Designing a minibinder for a Rad51-like domain from Chloroflexota

The target is the DNA recombination and repair protein Rad51-like C-terminal domain-containing protein from Chloroflexota.

Target sequence: MDGSLQLSPRQLHLVLAPHRAQRQMMTVLTARLAVTGQVRLVDAGNCFDGYGLARQLRQQTSYWQAALERVSVARAFTCYQVETLLTESVSGFSPVLVLNLLDTFYDENVKLSERLRLLEVSLAELRRLCRAASVAVSASLPARGQPGELLEILAGAAGQVWSFEEPQPAEPLRLF

Starting binder sequence: MLEETLAYLFFMARNMGKDPLAREANEEEFIEILEKLKEGKELTEEEKEKIYKEIEKYNASEEFKEAVREIVER

Computed backbone of the complex, before any changes:
């Protein structure tokens, strides 16, 4: 699993998945991109797995240390910081990956109207970056009680959406 | 395992100044500790504790924590 996540230029890609699946999939995608170029990561929800990335890169190339060094990471812990990091990101050709974008937007200590406003600004900045770079974001479905409008807005802005679920184990005999 | 562990530790150190949570860390001091570790020099208990403190800030997995302990406490 797998090279099926192919990023097209000039559009926003969305990976919808539970946190563990996001972590694994975005690590594989980061590794693939870092083999041949610079990669810019924004970790918006504690999703970056740098140890896993190093191990993935080592499986793909003997030059894995140089590939790891082509990855830059900035972490955000509030939705305000997500917006700031995206606004400060310079346009360029290196791919941009935003990990677990909505995590800080689900924080109920910020009014929903403000979270919606910040998300719209963040999406505008992502669209700006899409003009020159491949851009992907990952996100989880909202948990029970969390607003669905945030995901609806994000999905509406994406040009490609991929949905994944946790792999289910093979089911044993059912006794019911 | 050792090489990936050291590579990620240096990665963390180099990214400290770019991370709002890590801006207050002394990046130069942490790199000096990691160079000692890479060279096989003995670390003080204070230096070991600094490594463990910094990896907690990066929400290290249990696998990574175990790998770090193996090279720090060997």
């Amino acid at each position: 699993m797998d090279g099926s996540l192919q990023l097209s230029p000039r559009q926003l890609h969305l990976v919808l998945a539970p946190h563990r699946a996001q972590r694994q999939m975005m690590t594989v995608l980061t590794a693939r991109l870092a083999v041949t170029g610079q990669v810019r990561l924004v970790d918006a929800g504690n999703c970056f797995d740098g140890y896993g990335l190093a191990r993935q890169l080592r499986q793909q190339t003997s030059y894995w240390q140089a590939a790891l060094e082509r990855v830059s990471v900035a972490r955000a812990f509030t939705c305000y910081q997500v917006e700031t990091l995206l606004t400060e990101s310079v346009s360029g050709f290196s791919p941009v990956l935003v990990l677990n974008l909505l995590d800080t937007f689900y924080d109920e200590n910020v009014k929903l109207s403000e979270r919606l406003r910040l998300l719209e600004v963040s999406l505008a900045e992502l669209r700006r970056l899409c003009r020159a770079a491949s851009v992907a974001v990952s996100a989880s479905l909202p948990a029970r009680g969390q607003p669905g409008e945030l995901l609806e807005i994000l999905a509406g802005a994406a040009g490609q959406v991929w949905s994944f679920e946790e792999p289910q184990p093979a089911e044993p005999l059912r006794l019911f | 395992m050792l090489e990936e562990t050291l590579a990620y530790l240096f990665f963390m150190a180099r990214n400290m100044g770019k991370d709002p949570l890590a801006r207050e860390a002394n990046e130069e001091e942490f790199i000096e500790i990691l160079e000692k570790l890479k060279e096989g020099k003995e670390l003080t208990e204070e230096e070991k504790e600094k490594i463990y403190k910094e990896i907690e800030k990066y929400n290290a997995s249990e696998e990574f924590k175990e790998a770090v302990r193996e090279i720090v406490e060997r």

All structures and effects described here come from a prediction model, not from measurement, and real binding may differ.

The first variant replaces D with G at position 19, in a binder loop where the aspartate forms a salt bridge with target R75. Predicted affinity is much lower, and the starting design remains the parent sequence. The model cannot place this variant reliably on the target. Glycine removes the negative charge and makes the loop more flexible, and either effect could be responsible.

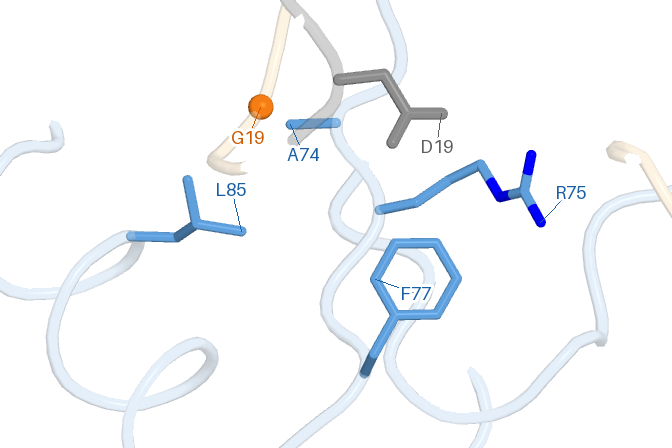
D to G at position 19, with the old residue in gray, the new one in orange, and target A74, R75, F77 and L85 in blue. In every panel, a dashed line is a polar contact in that particular model; only those that persist from model to model count as bonds in the text.

Next comes F to A at position 64, in the binder's fourth helix, where the phenylalanine rests against target Y51. The replacement is predicted to be strongly beneficial and enters the parent sequence. Alanine still touches Y51, and binder A67 now does too. Binder D19 gains a hydrogen bond to the backbone of target R75, and binder P20 meets target L85, although the first helix loses some packing. The large ring probably kept the binder from settling closely around Y51.

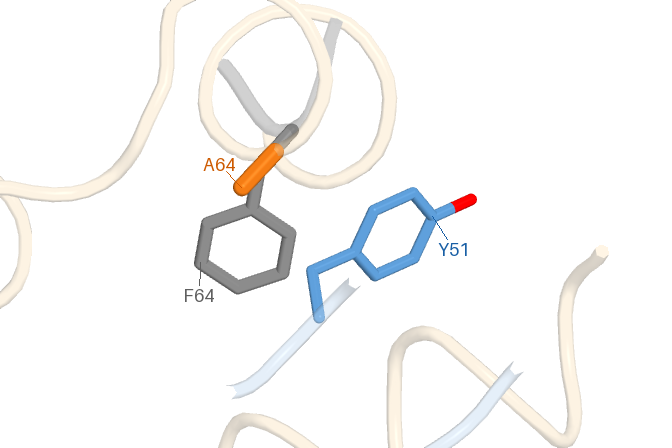
F to A at position 64, beside target Y51.

The following variant combines L to F at position 21, E to T at position 27 and E to K at position 35. None of the old residues holds a steady contact in the parent sequence. Predicted affinity is higher, and all three replacements are kept. Binder F21 reaches from its loop to target F77, Q81, T84 and L85, while positions 27 and 35, in the second helix, still make no steady contact. An aromatic ring covering this largely nonpolar patch is the likeliest explanation, though it is not tested alone.

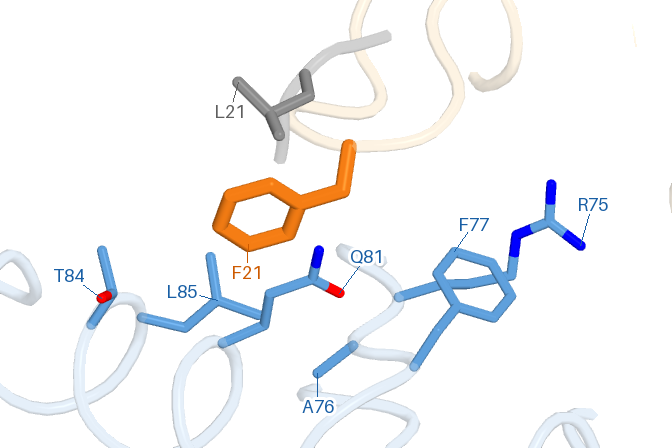
L to F at position 21, with target F77, Q81, T84 and L85.

In the first helix, T to V at position 5 replaces a threonine that only grazes target Y51. This is predicted to be neutral and is not kept. Valine, similar in shape but nonpolar, does pack against the tyrosine, yet the added contact apparently contributes too little to matter.

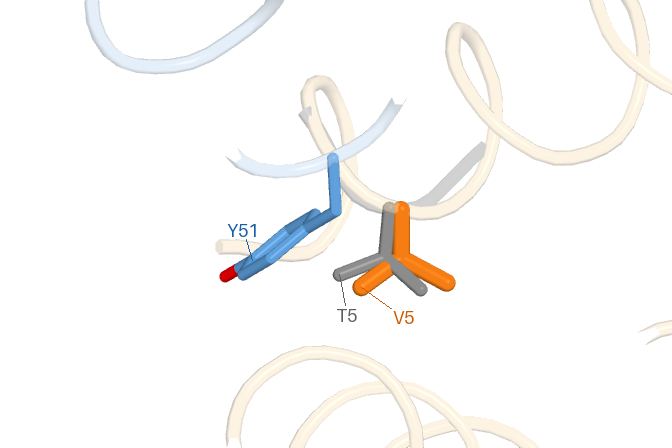
T to V at position 5, beside target Y51.

Another variant carries E to D at position 3, D to E at position 19 and F to Y at position 21. Binder E3 lies against target R58 and W64 and forms a salt bridge with the arginine, binder D19 engages target R75, and binder F21 covers the patch around target F77. Predicted affinity is about the same, so the parent sequence stays. The shorter D3 keeps only W64, E19 preserves the interactions with R75, and Y21 covers the patch except for T84. These conservative replacements seem to retain the chemistry that matters.

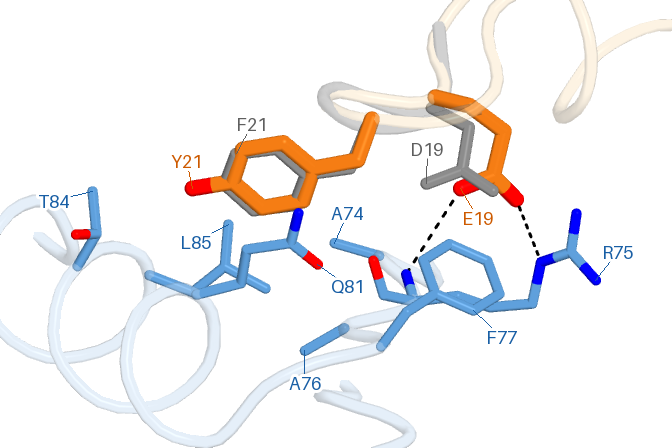
F to Y at position 21 and D to E at position 19, with target R75, F77, Q81, T84 and L85.

N to G at position 59 comes with A to I at position 60 and A to F at position 64. In the binder, N59 packs against target N46 and hydrogen bonds to its backbone, its loop neighbor A60 has no steady partner, and A64 touches target Y51. The combination is predicted to be deleterious and is dropped. Glycine hardly reaches N46, isoleucine finds no partner, and binder A67 loses Y51 as the phenylalanine returns. This fits crowding at position 64, although losing the asparagine may also contribute.

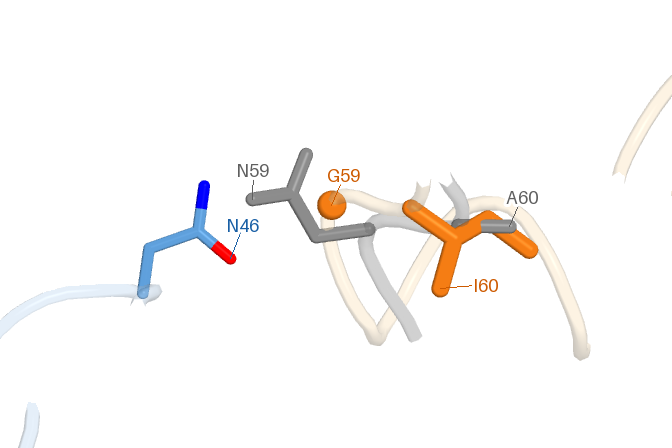
N to G at position 59 and A to I at position 60, with target N46.

The next replacements are T to F at position 5, F to I at position 11 and N to Q at position 59. Binder T5 brushes target Y51 and binder N59 bonds to target N46, while F11, in the binder's first helix, sits among target F48, L68, V71 and V73. Predicted affinity is far lower, and the variant is discarded. No dependable binding arrangement emerges. Isoleucine may fill the hydrophobic site less well than the ring, but the larger residues at positions 5 and 59 could also interfere.

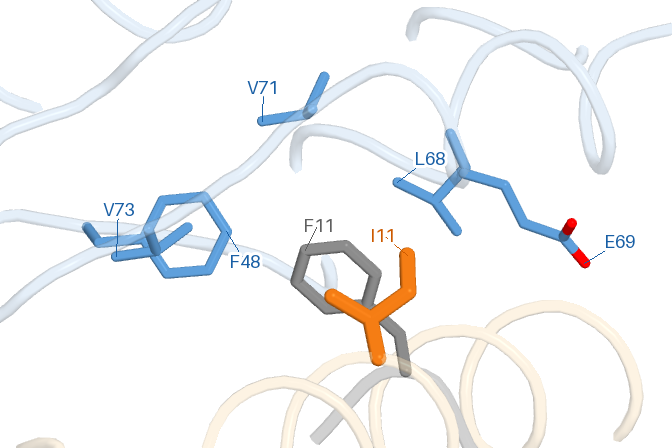
F to I at position 11, with target F48, L68, V71 and V73.

N to Q at position 15 is paired with Y to W at position 58. The asparagine, in the first helix, hydrogen bonds to the backbone of target V73, and the tyrosine, in the third, lies against target F48 and R75. The pair is predicted to be beneficial and joins the parent sequence. Both new residues keep the old partners, and the backbones of binder K57 and N59 gain hydrogen bonds to target N46 and R23, respectively. The larger side chains may seat this region better, though their separate contributions are unknown.

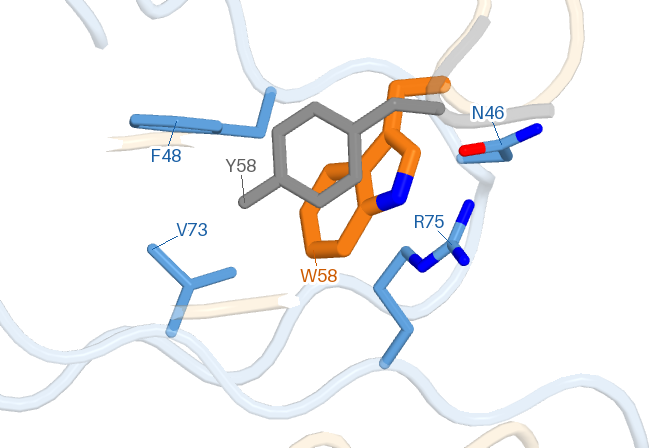
Y to W at position 58, with target N46, F48, V73 and R75.

A further variant has E to Q at position 3, Y to N at position 8 and N to D at position 59. Binder E3 pairs with target R58, binder Y8 lies over target G50 and Y51, and binder N59 hydrogen bonds with target R23 and N46. The set is predicted to be strongly deleterious and is not kept. With no reliable modelled complex, the cause is uncertain. Asparagine lacks the broad face of tyrosine, and an aspartate side chain cannot donate a hydrogen bond to a backbone carbonyl.

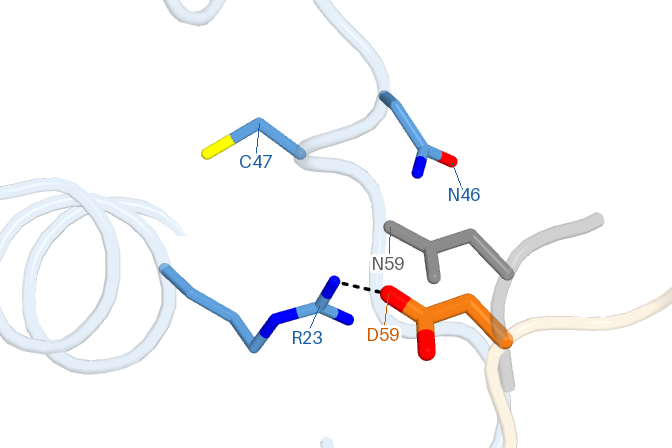
N to D at position 59, with target R23, N46 and C47.

The first helix then receives E to V at position 3, A to I at position 7 and Y to Q at position 8. The glutamate touches target R58 and W64, the alanine touches W64, and the tyrosine covers target G50 and Y51. Predicted affinity is much lower, leaving the parent sequence in place. Again the model cannot settle on a complex. Loss of binder Y8 is a suspect shared with the previous variant, but both also remove the charge at position 3, and isoleucine may crowd W64.

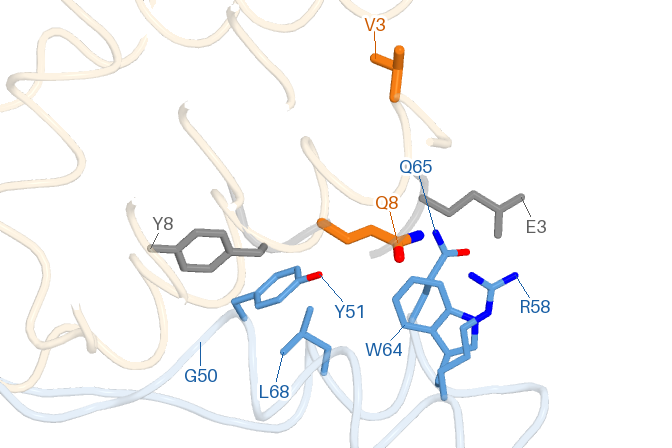
Y to Q at position 8 and E to V at position 3, laid onto the parent's pose, with target G50, Y51, R58 and W64.

Q to I at position 15 accompanies K to N at position 57. The glutamine bonds to the backbone of target V73, and the lysine's own backbone bonds to target N46 and R75. This variant has lower predicted affinity and is set aside. Isoleucine packs against V73 but has no side-chain group for hydrogen bonding, and the asparagine only skims R75. New packing by binder M12 and M16 apparently does not compensate for the lost bonds.

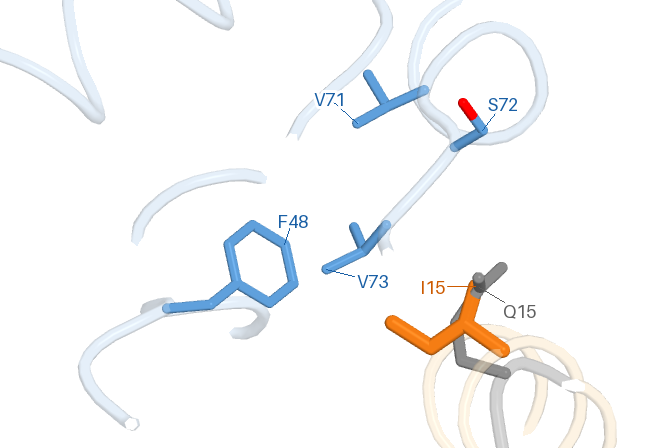
Q to I at position 15, with target F48, V71, S72 and V73.

S to D at position 61 alters a loop residue in marginal contact with target R23 and D49. Predicted affinity is essentially unchanged, and serine stays. The aspartate forms a salt bridge with R23 but also sits near the negative D49, so attraction and repulsion may cancel.

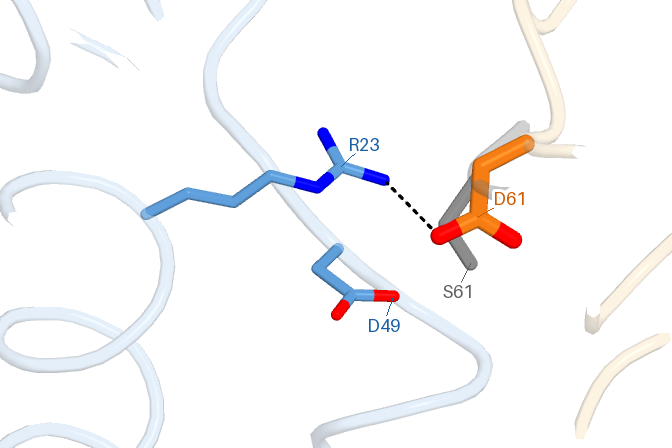
S to D at position 61, with target R23 and D49.

In the next variant, F to K at position 21 joins W to Y at position 58. The phenylalanine covers the target's F77 patch, and the tryptophan lies against target F48 and R75. Together they are predicted to be deleterious, and neither is kept. Lysine makes no steady contact, tyrosine only brushes target N46 and R75, and binder D19 loses its hydrogen bond to R75. Reduced aromatic packing probably loosens this side of the interface.

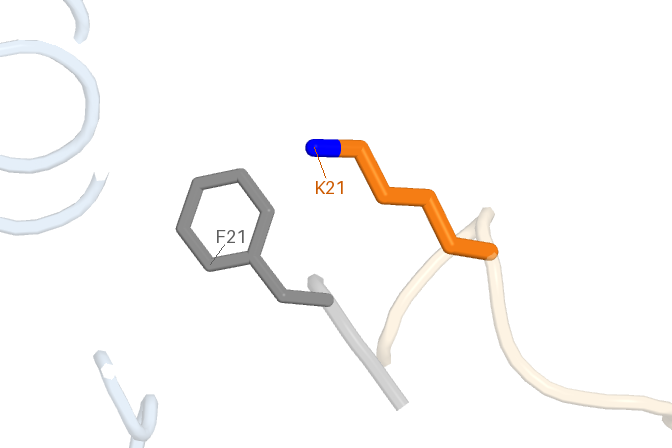
F to K at position 21, with the parent binder laid onto the new pose and no target residue near enough to draw.

F to Y at position 21 now appears alone, changing the ring that contacts target F77, Q81, T84 and L85. It is predicted to be neutral, and phenylalanine is retained. Tyrosine again keeps these contacts apart from T84, suggesting that the patch accepts either ring and gains nothing overall from the hydroxyl.

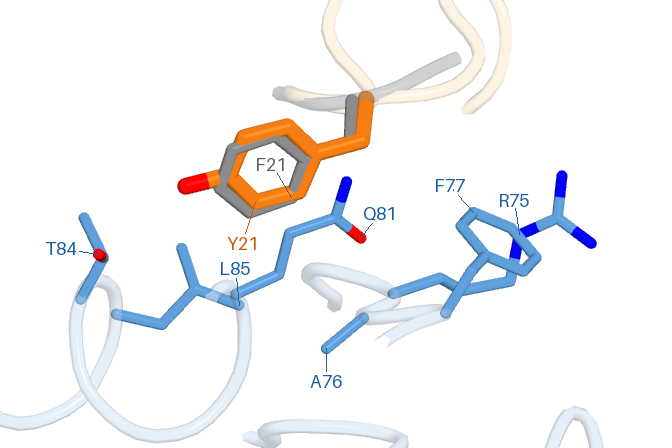
F to Y at position 21, with target F77, Q81, T84 and L85.

In the fourth helix, A to F at position 67 replaces an alanine that touches target Y51. Predicted affinity is lower, so alanine stays. The phenylalanine also meets Y51, but the backbone of binder K57 loses its bond to target N46. As at position 64, bulk facing Y51 may shift the binder enough to disturb contacts elsewhere.

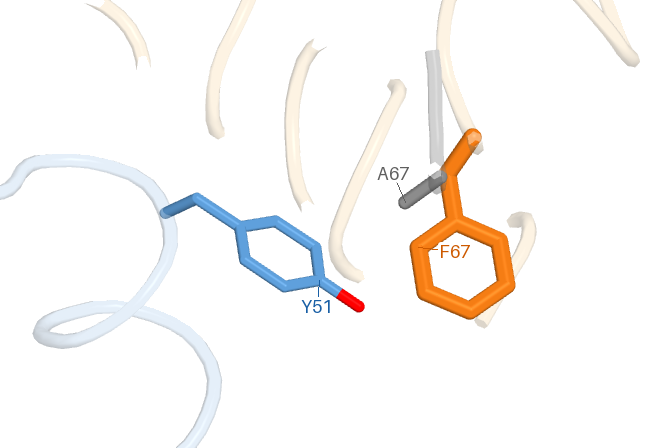
A to F at position 67, beside target Y51.

R to E at position 14 is combined with F to A at position 21. The arginine forms a salt bridge from the first helix to target E69, and the phenylalanine occupies the target's F77 patch. The variant is predicted to be deleterious and is not carried forward. Neither new residue holds a contact, and binder D19 loses its grip on target R75. Both the charge reversal near E69 and the missing ring are plausible causes.

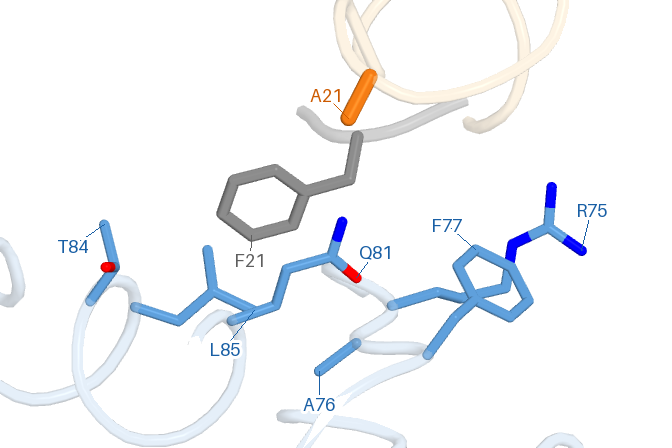
F to A at position 21, with target R75, F77, Q81, T84 and L85.

Another combination is F to N at position 21, A to D at position 22 and K to L at position 57. The first two residues both touch target F77, and the lysine's backbone bonds to target N46 and R75. Predicted affinity is lower, and the parent sequence stands. Asparagine keeps F77 and bonds to the R75 backbone but gives up the rest of the patch. Aspartate only grazes R75, and leucine retains just the backbone bond to R75. The new polar contact seems insufficient to offset these losses.

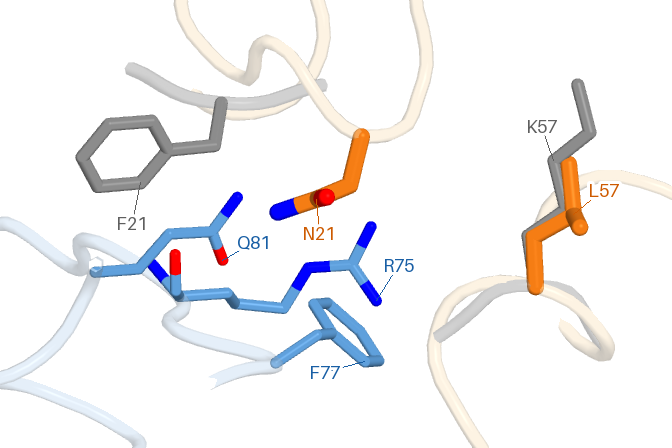
F to N at position 21 and K to L at position 57, with the parent binder laid onto the new pose, beside target R75, F77 and Q81.

F to E at position 21 comes with N to G at position 59, replacing the ring on the target's F77 patch and the asparagine bonded to target R23 and N46. The pair is predicted to be deleterious and is dropped. Glutamate finds no steady partner, glycine makes only glancing contacts, and binder D19 loses its hydrogen bond to target R75. A charge probably suits the patch poorly, though the glycine may share responsibility.

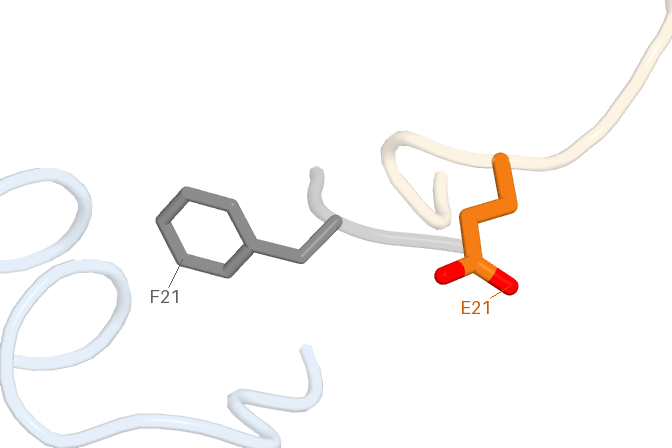
F to E at position 21, with the parent binder laid onto the new pose and no target residue near enough to draw.

The best design overall has much higher predicted affinity than the start. It carries N to Q at position 15, L to F at position 21, E to T at position 27, E to K at position 35, Y to W at position 58 and F to A at position 64.

Final binder sequence: MLEETLAYLFFMARQMGKDPFAREANTEEFIEILKKLKEGKELTEEEKEKIYKEIEKWNASEEAKEAVREIVER

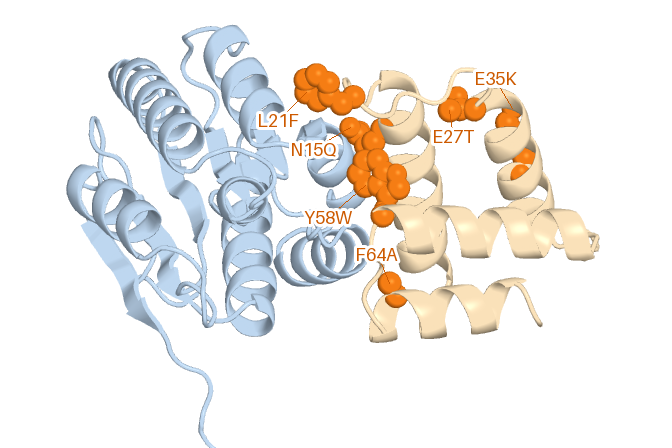
The final complex, with the target in pale blue, the binder in pale orange, and side chains that differ from the start as orange spheres.

The predictions favor aromatic binder residues on the target's nonpolar surfaces: F or Y at position 21 against target F77 and L85, W at position 58 against target F48 and R75, F at position 11 among target F48, L68, V71 and V73, and Y at position 8 over target G50 and Y51. Most of this evidence comes from combined replacements. Single replacements show that positions 64 and 67, facing target Y51, favor small alanine over phenylalanine.

Around this packing, the predictions favor an acidic residue at position 19 for target R75 and, less certainly, amides at positions 15 and 59 for the backbones of target V73 and N46. They also support keeping the backbone bonds of binder K57 and the salt bridge from binder R14 to target E69. The changes to avoid are glycine at position 19 or 59, a small or charged residue at position 21, loss of the ring at position 8 or 11, and a bulky ring at position 64 or 67.